# Mutating an antibody Fv against a DUF2507 protein

The binder covers a surface of a DUF2507 domain-containing protein from Bacillales that comprises an acidic helix, the partly hydrophobic loop preceding it, a neighboring strand and a lysine-rich patch. All structures and outcomes here come from computational prediction of the interface, not from measurement.

Target: MKSSTGNDTAAEQLTVPAFGYELMRDILIPEILGKETPDILYWAGKHLARKFPLITFDEIVSFFHEAGWGTLTIKKEEKYRIEFELAGPIIGRQLEIGRESTFKLEAGFLAEQYRMQKKLITEAAEEVMKKAKKVRITVQWDQKDPSGE

Starting Fv: VH: DVQLQESGPSLVKPSQTLSLTCSVTGDEVRWNFWSWIRKFPGNRLEYMGYVSLLGRTRYNPSLKSRISITRDTSKNQYYLDLNSVTTEDTATYYCANLARAYWGQGTLVTVSA VL: DIVLTQSPATLSVTPGNSVSLSCRASQSVSDNLHWYQQKSHESPRLLIKYASVRESGIPSRFRGRGRGTRFRLSINSVETEDFGMYFCQQVYQMPLTFGGGTKLEIK

Predicted structure:
Amino acid sequence: MKSSTGNDTAAEQLTVPAFGYELMRDILIPEILGKETPDILYWAGKHLARKFPLITFDEIVSFFHEAGWGTLTIKKEEKYRIEFELAGPIIGRQLEIGRESTFKLEAGFLAEQYRMQKKLITEAAEEVMKKAKKVRITVQWDQKDPSGE
Amino acid sequence: DVQLQESGPSLVKPSQTLSLTCSVTGDEVRWNFWSWIRKFPGNRLEYMGYVSLLGRTRYNPSLKSRISITRDTSKNQYYLDLNSVTTEDTATYYCANLARAYWGQGTLVTVSA
Amino acid sequence: DIVLTQSPATLSVTPGNSVSLSCRASQSVSDNLHWYQQKSHESPRLLIKYASVRESGIPSRFRGRGRGTRFRLSINSVETEDFGMYFCQQVYQMPLTFGGGTKLEIK
Repeated sequence: MKSSTGNDTAAEQLTVPAFGYELMRDILIPEILGKETPDILYWAGKHLARKFPLITFDEIVSFFHEAGWGTLTIKKEEKYRIEFELAGPIIGRQLEIGRESTFKLEAGFLAEQYRMQKKLITEAAEEVMKKAKKVRITVQWDQKDPSGE
Repeated sequence: DVQLQESGPSLVKPSQTLSLTCSVTGDEVRWNFWSWIRKFPGNRLEYMGYVSLLGRTRYNPSLKSRISITRDTSKNQYYLDLNSVTTEDTATYYCANLARAYWGQGTLVTVSA
Repeated sequence: DIVLTQSPATLSVTPGNSVSLSCRASQSVSDNLHWYQQKSHESPRLLIKYASVRESGIPSRFRGRGRGTRFRLSINSVETEDFGMYFCQQVYQMPLTFGGGTKLEIK
């Protein structure tokens, strides 16, 4: 074991087929919401963050995994922004199935998590890297004073 | 509005298991991350670990082989078990939700022969 | 583990004066540093999150600043209710760690 972290002995007793998740997320919701799907999902992601506030990156990673949103890692961290990478089997499957899968839900969730904790205007955008089977999510907040103090 | 209350024995003998309960009112254990933190004599604080929305756990590596955090969402409680305690485990134990800044009052557990 | 070193260990102050407490991290934690107050027989109280963001209900006399490895908590015009222990905490990586604390006491 390379990590000295605890075990991952979740007591989850209920699973559903991945198609059930995909049916709701990638088929039904876009059919219901139409062309406004990305904007509505971005707002819905922010709403979820307010319902599930998180404080550490480790908790955010755990939430993503438990919500079936994939494996989240930090690729680059700067004073005014963070670049995340989203990957894993469910991400690869979403990218294979959907012509234009949206990740605005995840982006909105991350934007609002950082807005709530830093109290700065924060927005996020996603970029799908289909060949790499990954999604980049960039979260960026208002840079009012570069002093960092 | 939200209250966290630790309960359990105040005295535990060396080599036994320290078991504590955190009872939560005003919020749901099922839909939050919940942590245990302890404060040793001399005011040193140690983060012990958390249990997640689906019951998954992450522990401080220093405690990995000895610690277990579990929950019972039907009772709105979560638990700490710390195995094979020594006198060095004497501390005040707190349950907490760090993201919402909820803390219990703390319970002193003394490990002594 | 990321070690947080707080100084001074004890700080004696007359109410009305201002003080500054230091926290140094053994490696960069960016702005992922929180400050807690703990009075005798009470649980910790979050004062400042992410180095500089006051928690709701915390008086404006508490200010935090810093980034990377060096952080400070300032208390302008210390009031009698401010005496007690102050801890920094990093939330950058597991395991989360706390500083050894600074005791603020009446002079």

Numbering is sequential along each chain. H: and L: mark the binder's heavy and light chains, and unprefixed residues belong to the target. Each variant is compared with the parent sequence, the best design up to that point.

## The acidic helix and its flanks

The predicted effect of H:Phe33Asn + H:Leu54Asn on binding is detrimental. In CDR-H1, H:Phe33 lies against Leu54, Glu59, Ser62 and Phe63, whereas the small asparagine only hydrogen-bonds to Glu59. In CDR-H2, H:Asn54 still touches Glu66, but the hydrogen bonds from H:Ser52 and the backbone of H:53 and H:54 to that glutamate disappear. Either mutation could be responsible, and the pair is discarded.

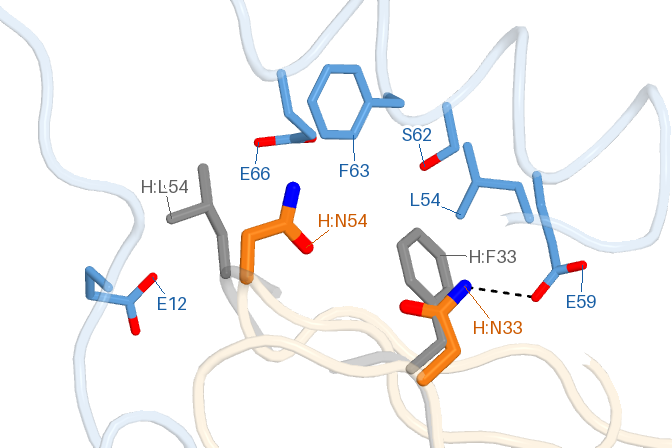
H:Phe33Asn + H:Leu54Asn near Leu54, Glu59, Ser62, Phe63 and Glu66, with old side chains gray, new ones orange and target residues blue. The close-ups each come from a single predicted structure, whose polar contacts are dashed; the text goes by what most predictions agree on, which may be fewer bonds.

With L:Ser30Thr, the modelled association seems to hold. This CDR-L1 serine hydrogen-bonds to Glu77, which threonine only grazes, so the bond appears to contribute little. Serine stays.

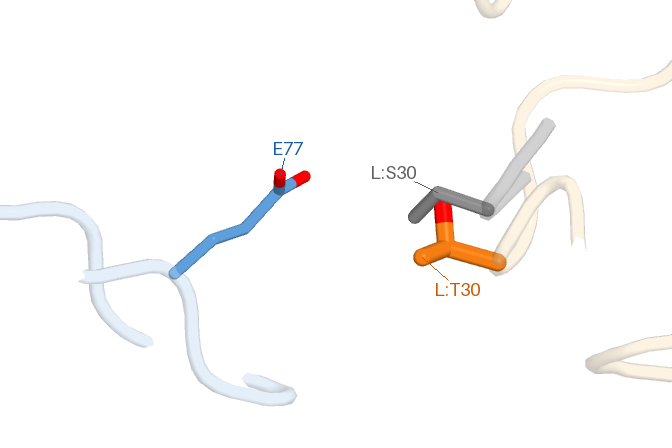
L:Ser30Thr beside Glu77.

H:Arg100Phe greatly weakens predicted binding and is rejected. The CDR-H3 arginine hydrogen-bonds to the Lys51 backbone and rests on Pro53. Phenylalanine cannot donate that bond, a plausible cause, but the variant yields no reliable binding pose from which to read new contacts.

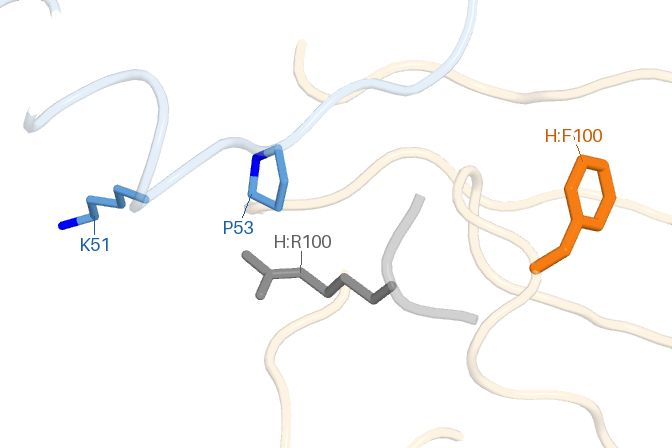
H:Arg100Phe overlaid on the parent pose, with Lys51 and Pro53.

The computed effect of H:Tyr50Gln + H:Leu54Ile is unfavorable. The CDR-H2 tyrosine hydrogen-bonds to Asp58 and presses against Glu59, while glutamine only brushes Glu59. H:Ile54 remains against Glu66, but the backbone bonds from H:53 and H:54 are again lost. The pose shifts, and L:Leu96 leaves Thr56. The two effects cannot be separated, and neither mutation is kept.

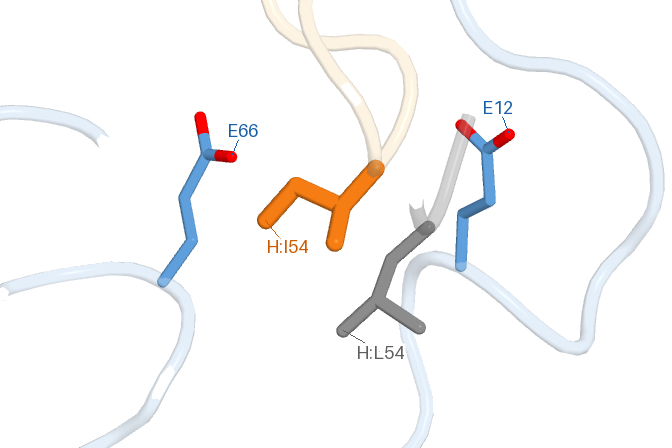
H:Leu54Ile with Glu12 and Glu66.

## The lysine patch

With L:Asp31Ser, the predicted association appears steady. A CDR-L1 salt bridge to Lys118 becomes a hydrogen bond as the pose adjusts, suggesting that a neutral polar partner suffices for this lysine. The parent keeps aspartate.

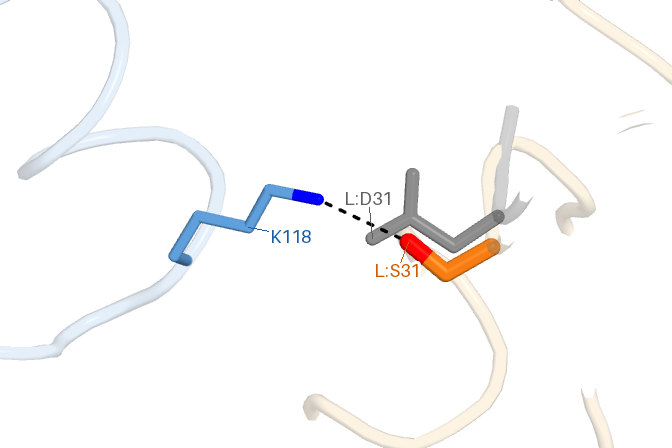
L:Asp31Ser beside Lys118.

L:Glu55Leu leaves computed binding essentially unchanged and is not adopted. The CDR-L2 glutamate scarcely reaches Lys119 and leucine makes no persistent contact, so there is probably little to lose here.

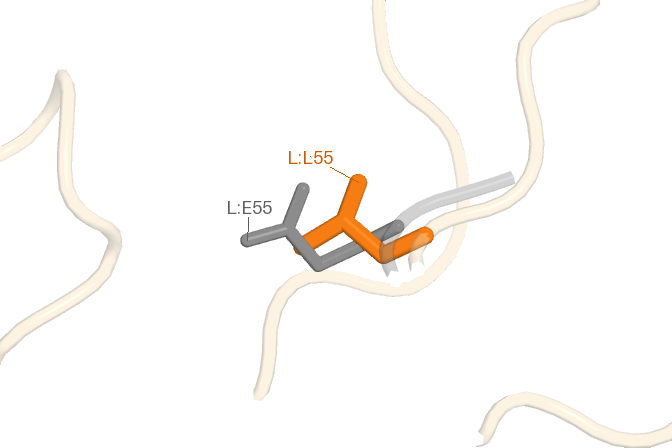
L:Glu55Leu, with no target residue close enough to be drawn.

## The surface from Thr56 to Glu66

The predicted effect of H:Phe33Tyr is favorable. The ring still lies against Leu54, Glu59 and Ser62, and the side chain now hydrogen-bonds to Ser62 and the Phe63 backbone. Packing against Phe63 is lost, as is that of H:Arg56 against Glu66. Tyrosine likely suits this mixed surface because it adds a hydroxyl without giving up the ring. This variant becomes the parent sequence.

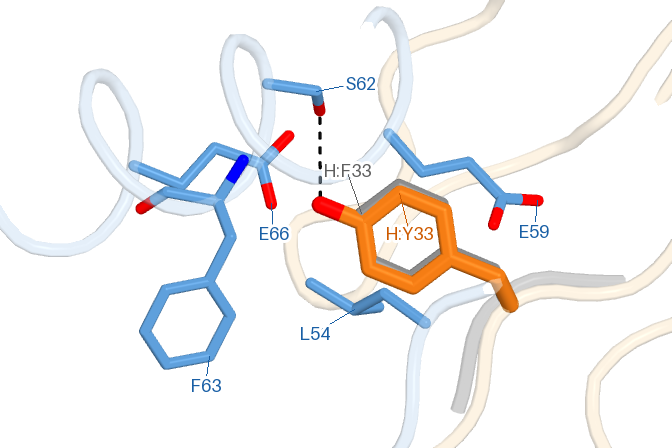
H:Phe33Tyr among Leu54, Glu59, Ser62, Phe63 and Glu66.

With L:Leu96Phe, the modelled association seems unaltered. The larger CDR-L3 side chain keeps Thr56 and also reaches Asp58, and H:Arg56 returns to Glu66, but L:Met94 loses its contact with Asp58. These changes may cancel, and leucine is retained.

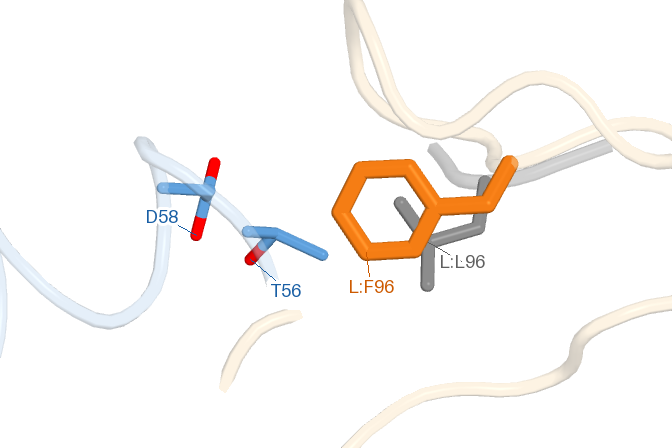
L:Leu96Phe with Thr56 and Asp58.

H:Arg56Asn strengthens predicted binding. In the parent, this CDR-H2 arginine only skims Gln13 and Glu66, whereas asparagine hydrogen-bonds to Glu66. A short, well-placed donor seems to serve the carboxylate better than a long, loosely engaged cation, even though L:Val91 loses contact with Thr56. The mutation joins H:Tyr33 in the parent sequence.

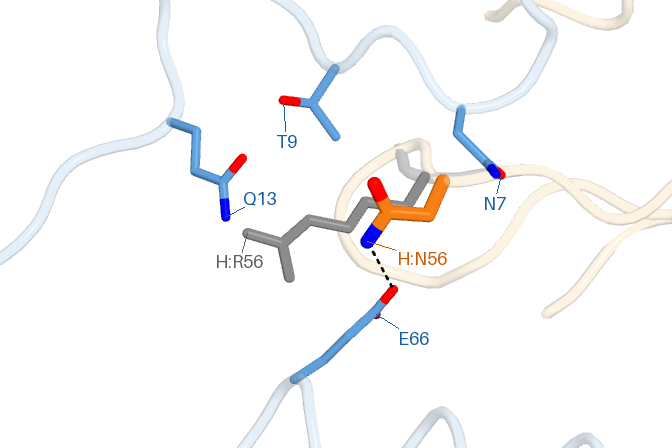
H:Arg56Asn with Asn7, Gln13 and Glu66.

The computed effect of H:Tyr33His is detrimental. Histidine retains only the contact with Glu59, giving up Leu54 and the hydrogen bonds to Ser62 and Phe63. The H:Leu53 backbone also releases Glu66. Like asparagine, histidine is probably too short to span this site, so tyrosine stays.

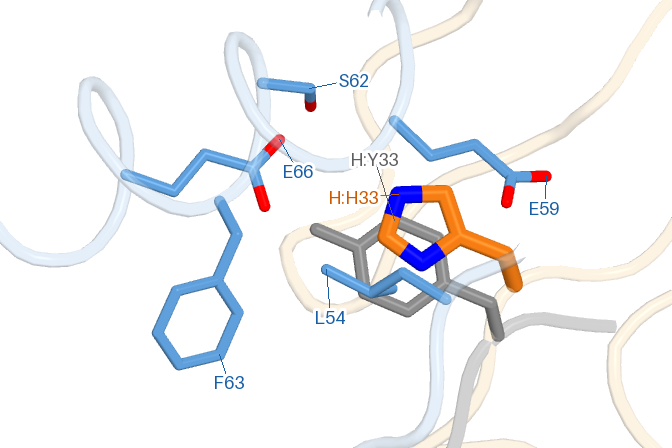
H:Tyr33His among Leu54, Glu59, Ser62 and Phe63.

With H:Tyr50Lys, the predicted association seems to deteriorate. Lysine replaces the tyrosine's hydrogen bond with salt bridges to Asp58 and Glu59, and H:Asn56 gains contact with Asn7. However, H:Tyr33 loses its hold on Ser62 and the Phe63 backbone. Charge pairing apparently does not compensate for removing a ring that may help position H:Tyr33, and the variant is dropped.

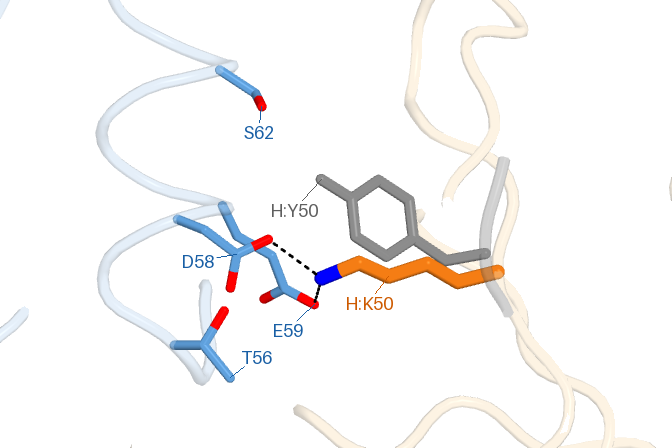
H:Tyr50Lys with Thr56, Asp58, Glu59 and Ser62.

## Loop contacts across both chains

H:Leu54Ile + L:Asp31Gly weakens modelled binding. Isoleucine again touches Glu66 while the backbone bonds from H:53 and H:54 vanish, perhaps because branching near the main chain alters the loop. Glycine forfeits the salt bridge to Lys118, although a close approach between the like charges of L:Lys49 and Lys119 also disappears. Neither mutation is tested alone, and both are set aside.

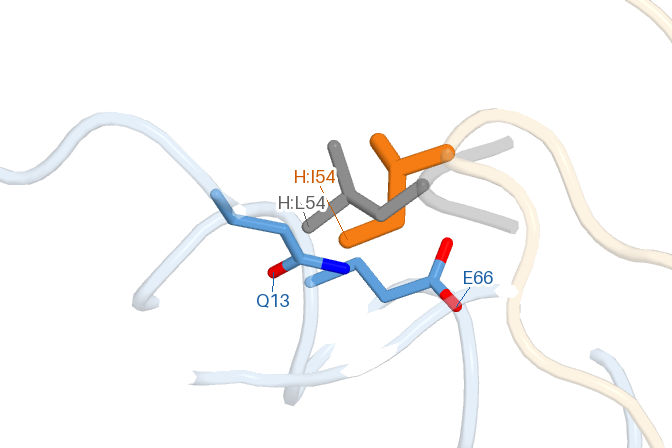
H:Leu54Ile with Gln13 and Glu66.

The predicted effect of H:Thr57Asn + H:Arg58Tyr is neutral. Both residues at CDR-H2 position 57 merely graze the target's N-terminal segment. H:Tyr58 gives up the arginine's salt bridge to Asp58 for a faint contact with Ser4, and H:Ala99 slips off Ile55. The contacts do not explain why these losses are tolerated. The parent is unchanged.

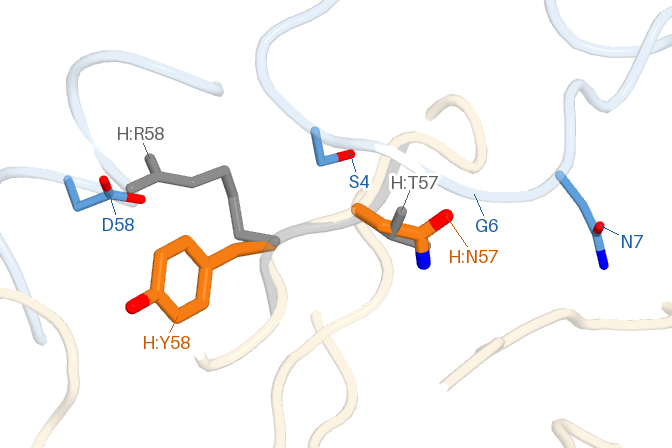
H:Thr57Asn + H:Arg58Tyr with Ser4, Gly6, Asn7 and Asp58.

With H:Arg100Asn, the computed association appears to worsen. Asparagine can donate hydrogen bonds, yet it misses the Lys51 backbone and hardly meets Pro53. Together with the phenylalanine result, this suggests that the position needs both reach and a donor. Arginine remains.

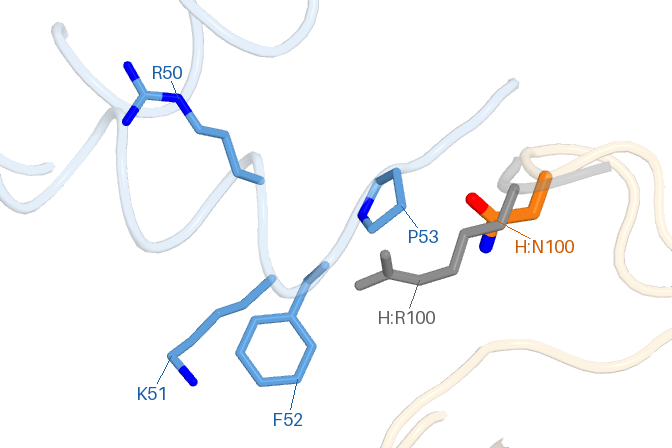
H:Arg100Asn near Lys51, Phe52 and Pro53.

H:Ala99Ser + L:Tyr92Lys leaves predicted binding about the same. In CDR-H3, serine preserves alanine's packing against Pro53, Leu54 and Ile55 and adds a hydrogen bond to the Pro53 backbone. In CDR-L3, lysine turns a marginal contact with Glu77 into a salt bridge, and the pose shifts. The cost of stripping water from these polar groups may offset the new bonds. The pair is not carried forward.

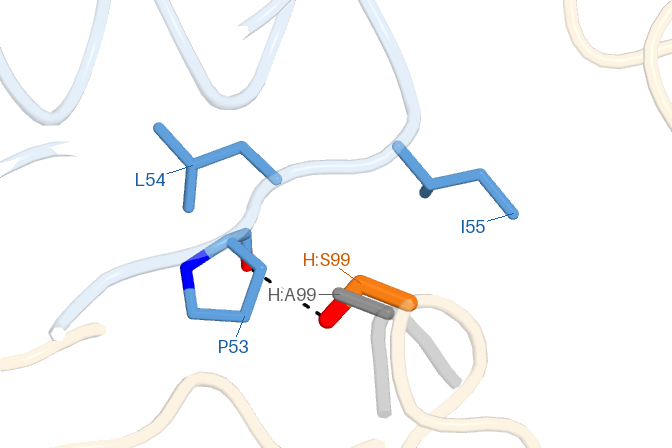
H:Ala99Ser against Pro53, Leu54 and Ile55.

The modelled effect of H:Tyr50Trp + L:Tyr50Phe is favorable. Tryptophan loses the hydrogen bond to Asp58 but covers Ser62 as well as Glu59. In CDR-L2, phenylalanine trades a hydrogen bond to the Ile55 backbone for packing against that residue, while staying on Gln117. The pose shifts, and broader packing may outweigh the lost bonds, though neither mutation can be credited alone. Both enter the parent sequence.

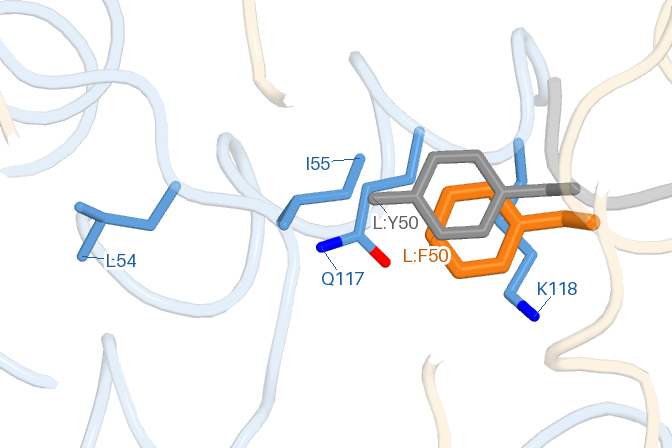
L:Tyr50Phe with Leu54, Ile55, Gln117 and Lys118.

With H:Arg58Ser, the predicted association seems to hold. The salt bridge to Asp58 disappears and serine makes no lasting contact. As the earlier tyrosine substitution also suggests, this bridge appears dispensable, perhaps because water competes for both charges. With no gain, arginine is kept.

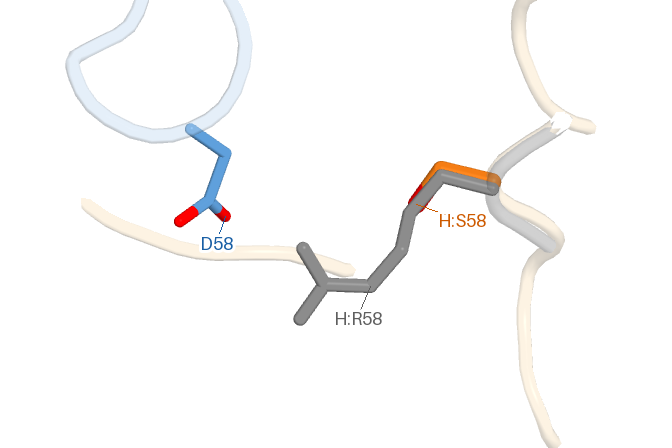
H:Arg58Ser beside Asp58.

## What the target wants from a binder

The best design carries H:Phe33Tyr + H:Tyr50Trp + H:Arg56Asn + L:Tyr50Phe. It is predicted to bind far better than the starting Fv, with a confidently modelled interface.

Final Fv: VH: DVQLQESGPSLVKPSQTLSLTCSVTGDEVRWNYWSWIRKFPGNRLEYMGWVSLLGNTRYNPSLKSRISITRDTSKNQYYLDLNSVTTEDTATYYCANLARAYWGQGTLVTVSA VL: DIVLTQSPATLSVTPGNSVSLSCRASQSVSDNLHWYQQKSHESPRLLIKFASVRESGIPSRFRGRGRGTRFRLSINSVETEDFGMYFCQQVYQMPLTFGGGTKLEIK

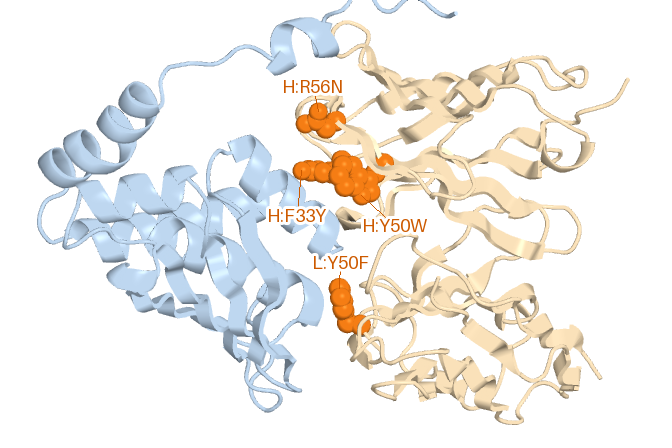
The final complex, with the target pale blue, the binder pale orange and side chains that differ from the start as orange spheres.

The predictions favor large aromatic side chains against the acidic helix. Tyrosine at H:33 combines packing with hydrogen bonds to Ser62 and the Phe63 backbone. Tryptophan at H:50 covers Glu59 and Ser62, and is favored in combination with phenylalanine at L:50, which lies against Ile55 and Gln117. Glu66 is best served by neutral donors: H:Ser52, H:Asn56 and the backbone of H:Leu53 and H:Leu54. At H:100, arginine supplies the length and the donor to engage Pro53 and the Lys51 backbone.

The predictions disfavor smaller polar residues at H:33, lysine at H:50, and phenylalanine or asparagine at H:100. Leucine is the safer choice at H:54, since every variant replacing it loses backbone bonds to Glu66 and fares worse, although each carries another mutation. L:30, L:55, L:96 and H:58 tolerate the substitutions tried, and L:31 accepts serine. Adding salt bridges brings no predicted gain in these variants, so opposite charge alone is a poor guide, especially when it costs aromatic packing or the hydrogen bonds along the helix.